Q: The target is a ribonuclease HI family protein from a Dependentiae bacterium.

Target sequence: MTHDQNSTSKGSLWELYVDGAARNNPGPAGAGLYLVKNGVPVEQQGMYLGLKTNNQAEYLALLLGLYFAEVHMGPDDSLIIKADSELMVKQVLGIYRVKNKELARILSMVQSLLKKLQYKIHHIPREKNAIADKLANKGIDNKIAVPREILMVWPLYEAAT

Starting minibinder sequence: MDYEEILKKIRERWPDLSPKGQKELKKALKYYEKERKKYGGEKSERIFKFFMIYLETFFDFVD

Predicted starting complex, target first:
Amino acid sequence: MTHDQNSTSKGSLWELYVDGAARNNPGPAGAGLYLVKNGVPVEQQGMYLGLKTNNQAEYLALLLGLYFAEVHMGPDDSLIIKADSELMVKQVLGIYRVKNKELARILSMVQSLLKKLQYKIHHIPREKNAIADKLANKGIDNKIAVPREILMVWPLYEAAT
Amino acid sequence: MDYEEILKKIRERWPDLSPKGQKELKKALKYYEKERKKYGGEKSERIFKFFMIYLETFFDFVD
């Protein structure tokens, strides 16, 4: 119960579900993210990414998800990231190398954000990622724009869009 | 107050940036200034927080 090295204050536990979808590889693509704080939903975002590969959509969903999570998180909070792309999860963990330059650039941005966080990342079965998947497809179907407040960070992601 | 904090962070690191880095940061700052004026309350605070995360990542990434 008492946590090692913790102060008298206790950080929140955040869970981030991400999914990228593409209607062909490449094709119309979307990002879905679902953010939960101590079991309570906080963010549900579906966004249209334009024409992307499946892997680009997965990585962009993770990057966008991290931005939304970090906006909410305090310095003592922890984050559990859940994705159904086993390849991406292993690449984030450094188990697999990323050869594609565009994906490597997005991964570099992901790693820069992760360095500042107390986090874990898990591969989960597709059926356990249904909310994020539904959000990604809603983003495609409704052409939901990426929120304007996050577009200011887009110059660092130039190769990914 | 929040805007002044952003300007302070930029001023501290500005001399260390390349011309390309300065150009990118100017574009980002101009975009932030336009967006923050459009909204109040909770959304304005989100825009500030997004830009602060951007700045920290920007300085880490370009270093």

A: Every structure and binding outcome here is a prediction, with no experimental measurement behind it.

Q: The first variant is I53->F, in the binder's third helix. Should I worry that it wrecks binding?

A: The starting design, our template, has no reliable pose, so I53's contacts are unknown. Yes, binding is predicted to worsen. The variant can't be placed either, leaving the cause unclear.

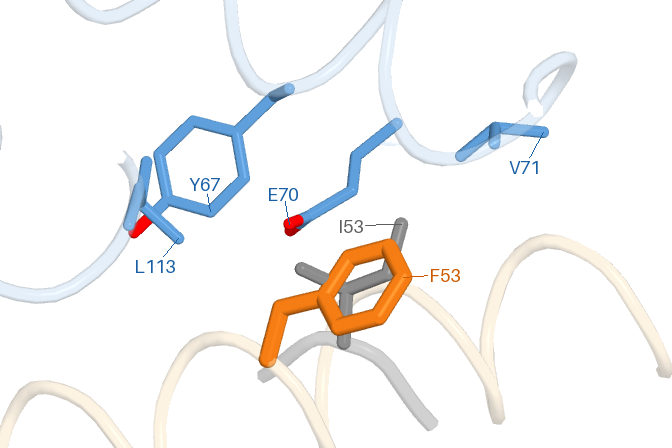
I53->F near target Y67, E70, V71 and L113, with the old side chain gray, the new one orange and target residues blue. The close-ups each come from a single predicted structure, whose polar contacts are dashed; some don't hold up in repeat predictions, and the text doesn't count them.

Q: How does predicted affinity change with I53->P at that same position?

A: It falls, again without a trustworthy pose. Proline tends to disrupt helices, which may contribute.

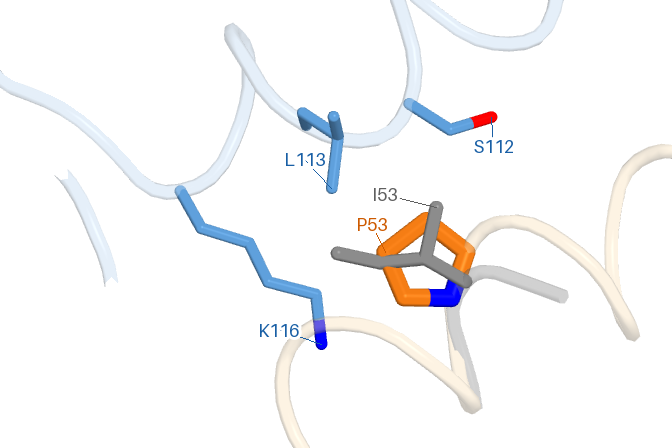
I53->P near target S112, L113 and K116, with the old binder laid onto the new pose.

Q: I only have budget for variants that improve binding. Does K43->E, in helix 3, qualify?

A: K43 has no known partner. The swap doesn't qualify; predicted binding is flat. The glutamate forms a salt bridge with target R148, apparently too little on its own.

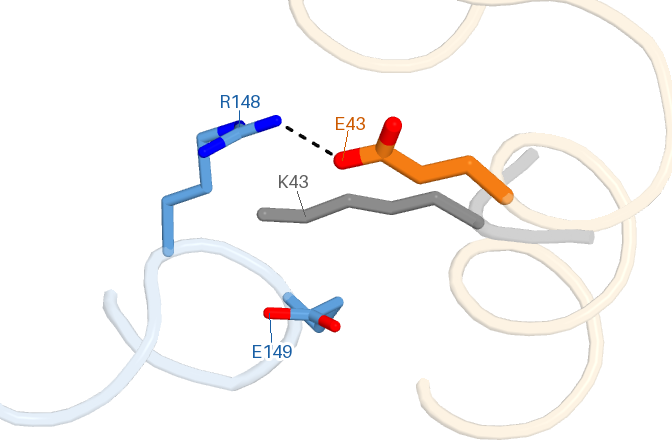
K43->E beside target R148 and E149.

Q: Could Y31->K + Y54->R, in helices 2 and 3, damage binding?

A: Neither tyrosine has contacts we can trust. Yes, binding is predicted to weaken, and the pose stays uncertain. Trading aromatic rings for charges may remove useful hydrophobic surface, but neither swap can be singled out.

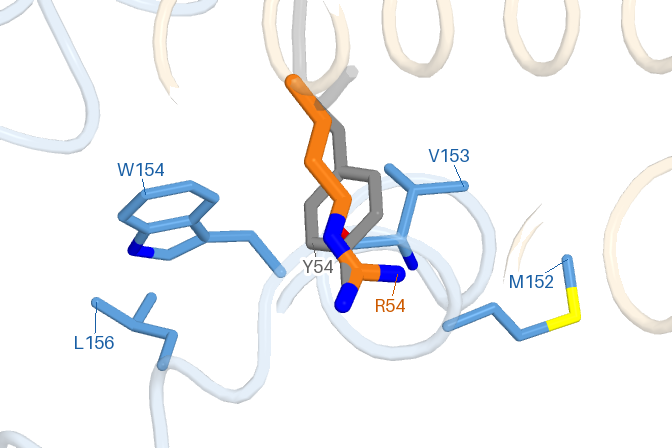
Y54->R near target M152, V153, W154 and L156.

Q: Back at I53, whose partners are unknown, what does I53->W do?

A: Predicted affinity falls, with no dependable pose. Since phenylalanine also hurts, large rings may fit poorly here.

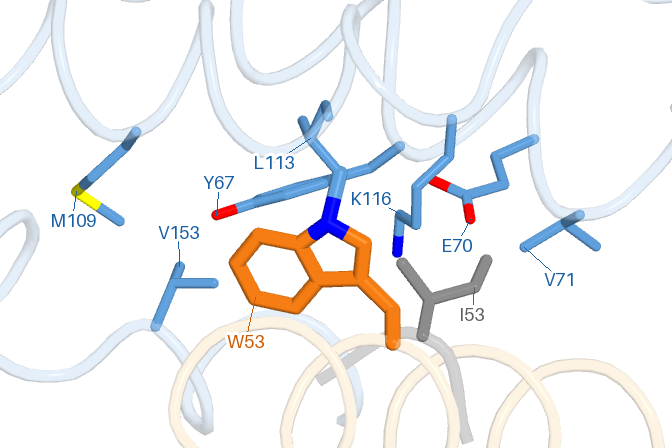
I53->W among target Y67, E70, V71, M109 and L113.

Q: Is K43->R worth my budget?

A: The lysine's contacts are still undefined. No, predicted binding is flat. Arginine makes a salt bridge with target E149, so either charge finds a partner here without a clear benefit.

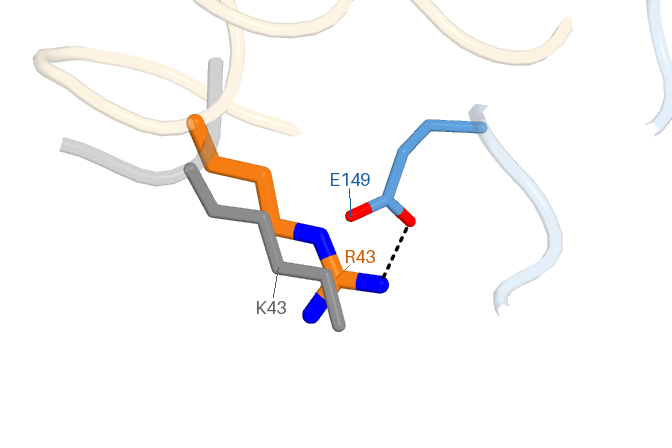
K43->R beside target E149.

Q: Should I be nervous about F50->L + E56->F, both in helix 3?

A: Neither original residue can be placed on the target. No, predicted binding seems unaffected. L50 rests against target Y67, V71, E149 and I150, while F56 makes a backbone hydrogen bond to target K116. These contacts bring no clear gain, so the template stays.

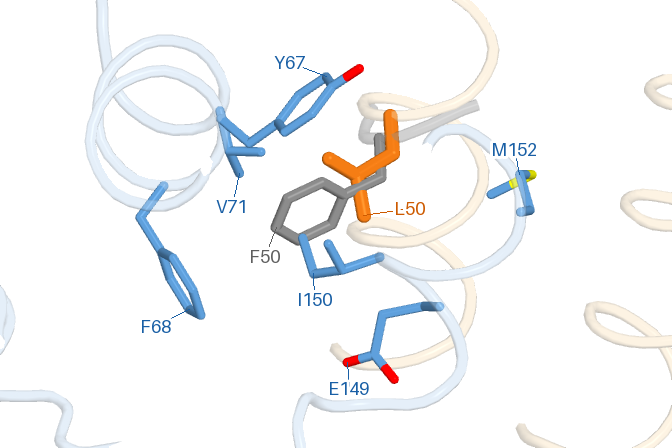
F50->L among target Y67, F68, V71, E149 and I150.

Q: What happens with F50->L alone?

A: Starting from the same unplaced phenylalanine, predicted affinity holds steady. This variant has no reliable pose, but leucine may be an adequate hydrophobic substitute.

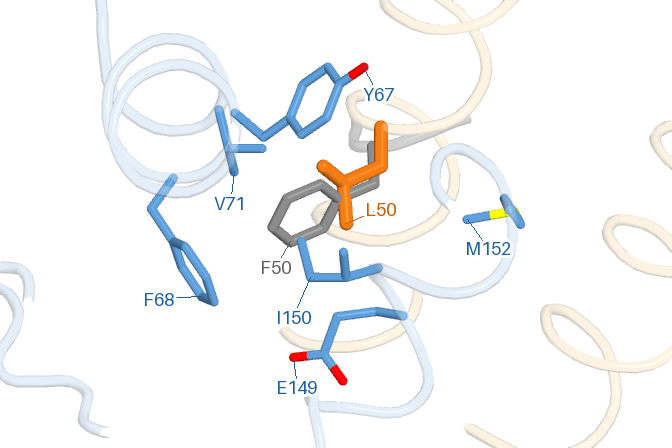
F50->L alone, near target Y67, F68, V71, I150 and M152.

Q: Does K38->E + F61->L, in helices 2 and 3, make the cut?

A: Neither K38 nor F61 has established contacts. It does; predicted binding goes up sharply, and this becomes the template. E38 forms a salt bridge with target R148, and L61 nestles against target S108 and M109. Glutamate may replace a repulsion with an attraction, and leucine may fit the target helix better than a rigid ring. Their contributions can't be separated.

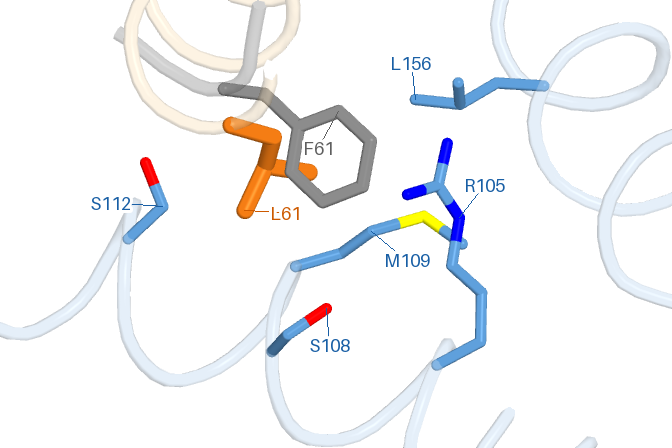
F61->L near target R105, S108, M109 and S112.

Q: Might I53->L spoil that?

A: In the new template, I53 lies against target Y67, E70 and V71. No, predicted binding is about the same, and isoleucine stays. Leucine keeps Y67 and E70 and trades V71 for target L113, while binder D60 gains contact with target S112. A similarly sized hydrophobic side chain seems to serve equally well.

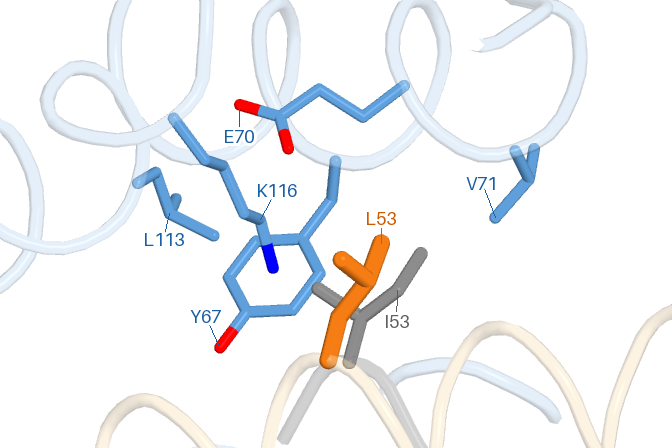
I53->L among target Y67, E70, V71 and L113.

Q: Describe the effect of E35->Q + I53->E.

A: E35, in helix 2, makes a salt bridge with target R148, and I53 touches target Y67, E70 and V71. Predicted affinity falls steeply, and no reliable pose remains. Glutamine lacks the bridge's charge, and glutamate would put a negative charge on a largely hydrophobic patch beside acidic E70. Either could be responsible.

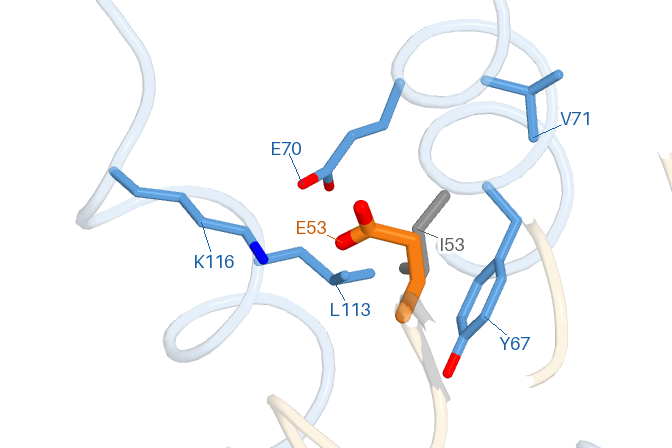
I53->E near target Y67, E70 and V71, with the variant laid onto the earlier design's pose.

Q: Would E35->I + L61->F earn a place in my budget?

A: E35 pairs with target R148, and L61 touches target S108 and M109. It wouldn't; predicted binding goes down. I35 touches R148 without a salt bridge, F61 keeps leucine's partners, and binder K34 now sits near the like-charged R148. Poorer charge pairing is a plausible cause, though the returning phenylalanine may also cost something.

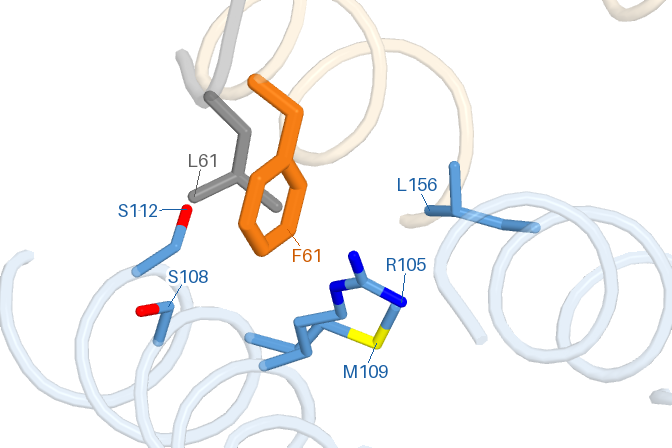
L61->F near target R105, S108, M109 and S112.

Q: Is Y39->K, in a binder loop, cause for concern?

A: Y39 leans on target R148 and hydrogen-bonds to it. No, the swap is predicted to leave binding alone, and the template is unchanged. Binder K39 and K34 both end up near R148's positive charge, so the contacts don't explain this tolerance.

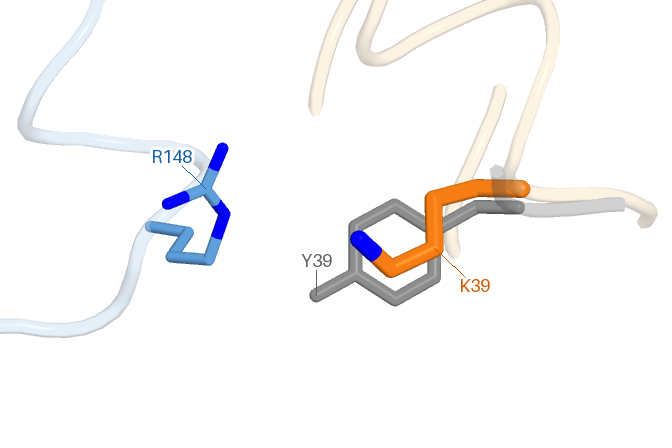
Y39->K beside target R148.

Q: Where does I47->L, in helix 3, take predicted affinity?

A: I47 touches target E149 and M152. Predicted affinity rises, making this the template. L47 keeps only E149, and binder R46 loses its salt bridge to that residue. The contacts don't account for the gain; leucine's greater preference for helices might.

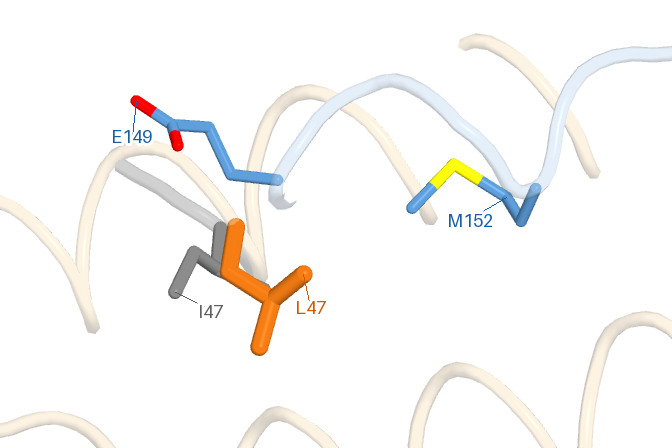
I47->L beside target E149 and M152.

Q: Does Y32->F + Y54->Q qualify as an improvement?

A: Y32, in helix 2, has no lasting target contact, while Y54 covers target M152 and V153. It doesn't; predicted binding drops. F32 also has no steady partner. Q54 touches target Y67, I150, V153 and Y157, with backbone-involving hydrogen bonds to E149 and Y157.

Elsewhere, binder K20 and L25 reach target A159 and L156, respectively. Binder Y31 rearranges its hydrogen bond to target R148 and leaves L151, and binder L61 leaves target S112. The new contacts may not repay the lost aromatic packing, though neither swap is isolated.

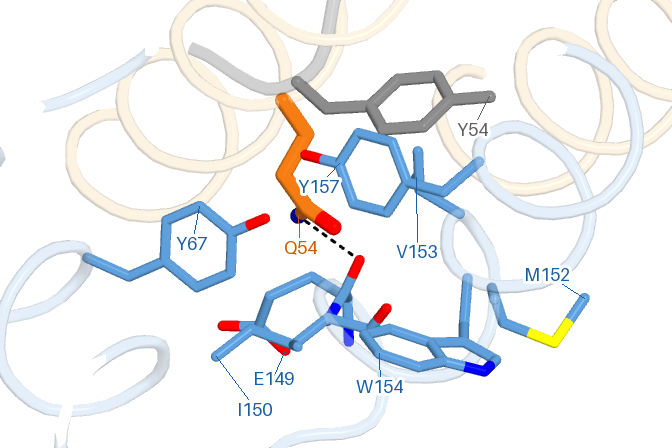
Y54->Q among target Y67, E149, I150, M152, V153 and Y157.

Q: I'm worried about A28->R, in helix 2. Should I be?

A: A28 only grazes target M152. Yes, binding is predicted to worsen. Arginine hydrogen-bonds to the backbone of target M152 and P155 and rests on P155, while binder D60 gains target K115. But binder Y31 loses its hydrogen bond to target R148's backbone, and binder Y54 comes off M152. The long side chain may unsettle more valuable contacts.

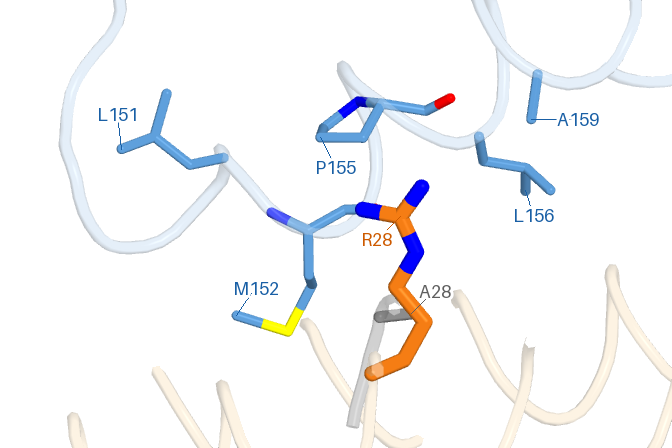
A28->R near target L151, M152, P155 and L156.

Q: What change follows from P15->S, in helix 1?

A: P15 makes no consistent contact with the target. Predicted affinity rises, and the swap joins the template. Serine has no steady partner either, so the effect is probably indirect, perhaps through relieving proline's constraint on the backbone.

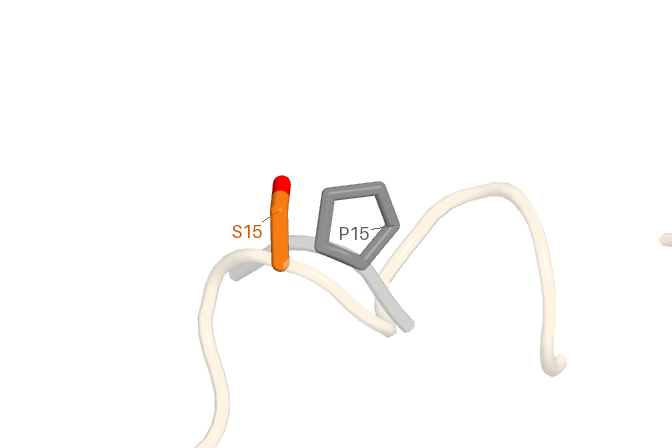
P15->S, with no target residue close enough to draw.

Q: Should I spend anything on E35->I + I53->V?

A: E35 still bridges to target R148, and I53 sits on target Y67, E70 and V71. No; predicted binding goes down sharply, and the pose shifts. I35 touches target R148 and E149, while V53 merely brushes target L113 and K116. Binder E24 and Y32 gain target W154 and M152, respectively, but binder R46 loses target E43 and F68, and binder K49 loses V71. Removing a salt bridge while shrinking a hydrophobic side chain may loosen two anchors at once.

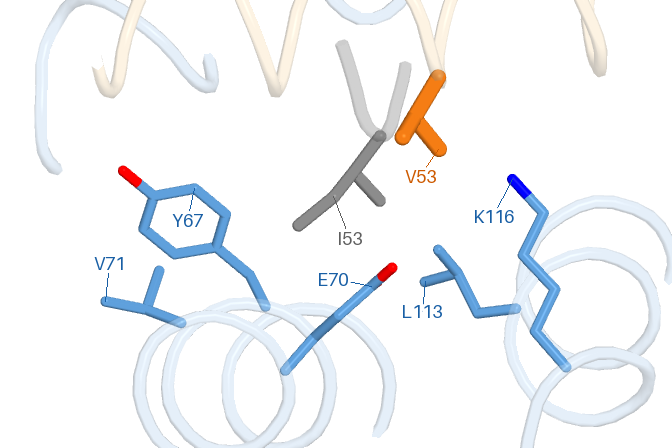
I53->V near target Y67, E70, V71, L113 and K116.

Q: Which design comes out best overall?

A: The one carrying P15->S + K38->E + I47->L + F61->L. It is predicted to bind far better than the start, with a confidently modelled interface.

Final sequence: MDYEEILKKIRERWSDLSPKGQKELKKALKYYEKERKEYGGEKSERLFKFFMIYLETFFDLVD

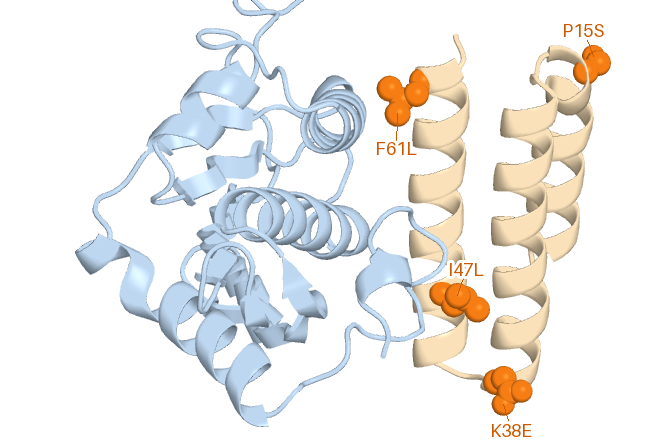
The whole final complex, with the target pale blue, the binder pale orange and side chains that differ from the start as orange spheres.

Q: What does this target want from a binder?

A: The predictions favor a hydrophobic face on helix 3. Binder F50 and I53 cover the patch around target Y67 and V71, binder F51 and Y54 meet target M152, and binder T57 and L61 meet target M109. Position 53 does best with isoleucine or leucine, and 50 accepts phenylalanine or leucine. Leucine is favored at 47 and, less certainly, at 61, and serine beats proline at 15.

Polar contacts surround that face. Binder E35 pairs with target R148, whose backbone hydrogen-bonds to binder Y31. Binder E24, R46, E56 and D60 pair with target R105, E43, K116 and K115, respectively. Binder E38 arrives with a large predicted gain, though its salt bridge isn't among the final contacts.

The predictions argue against aromatic residues or proline at 53, and arginine at 28. Variants that replace E35 or Y54, or put valine or glutamate at 53, also fare worse, although that evidence comes only from paired swaps.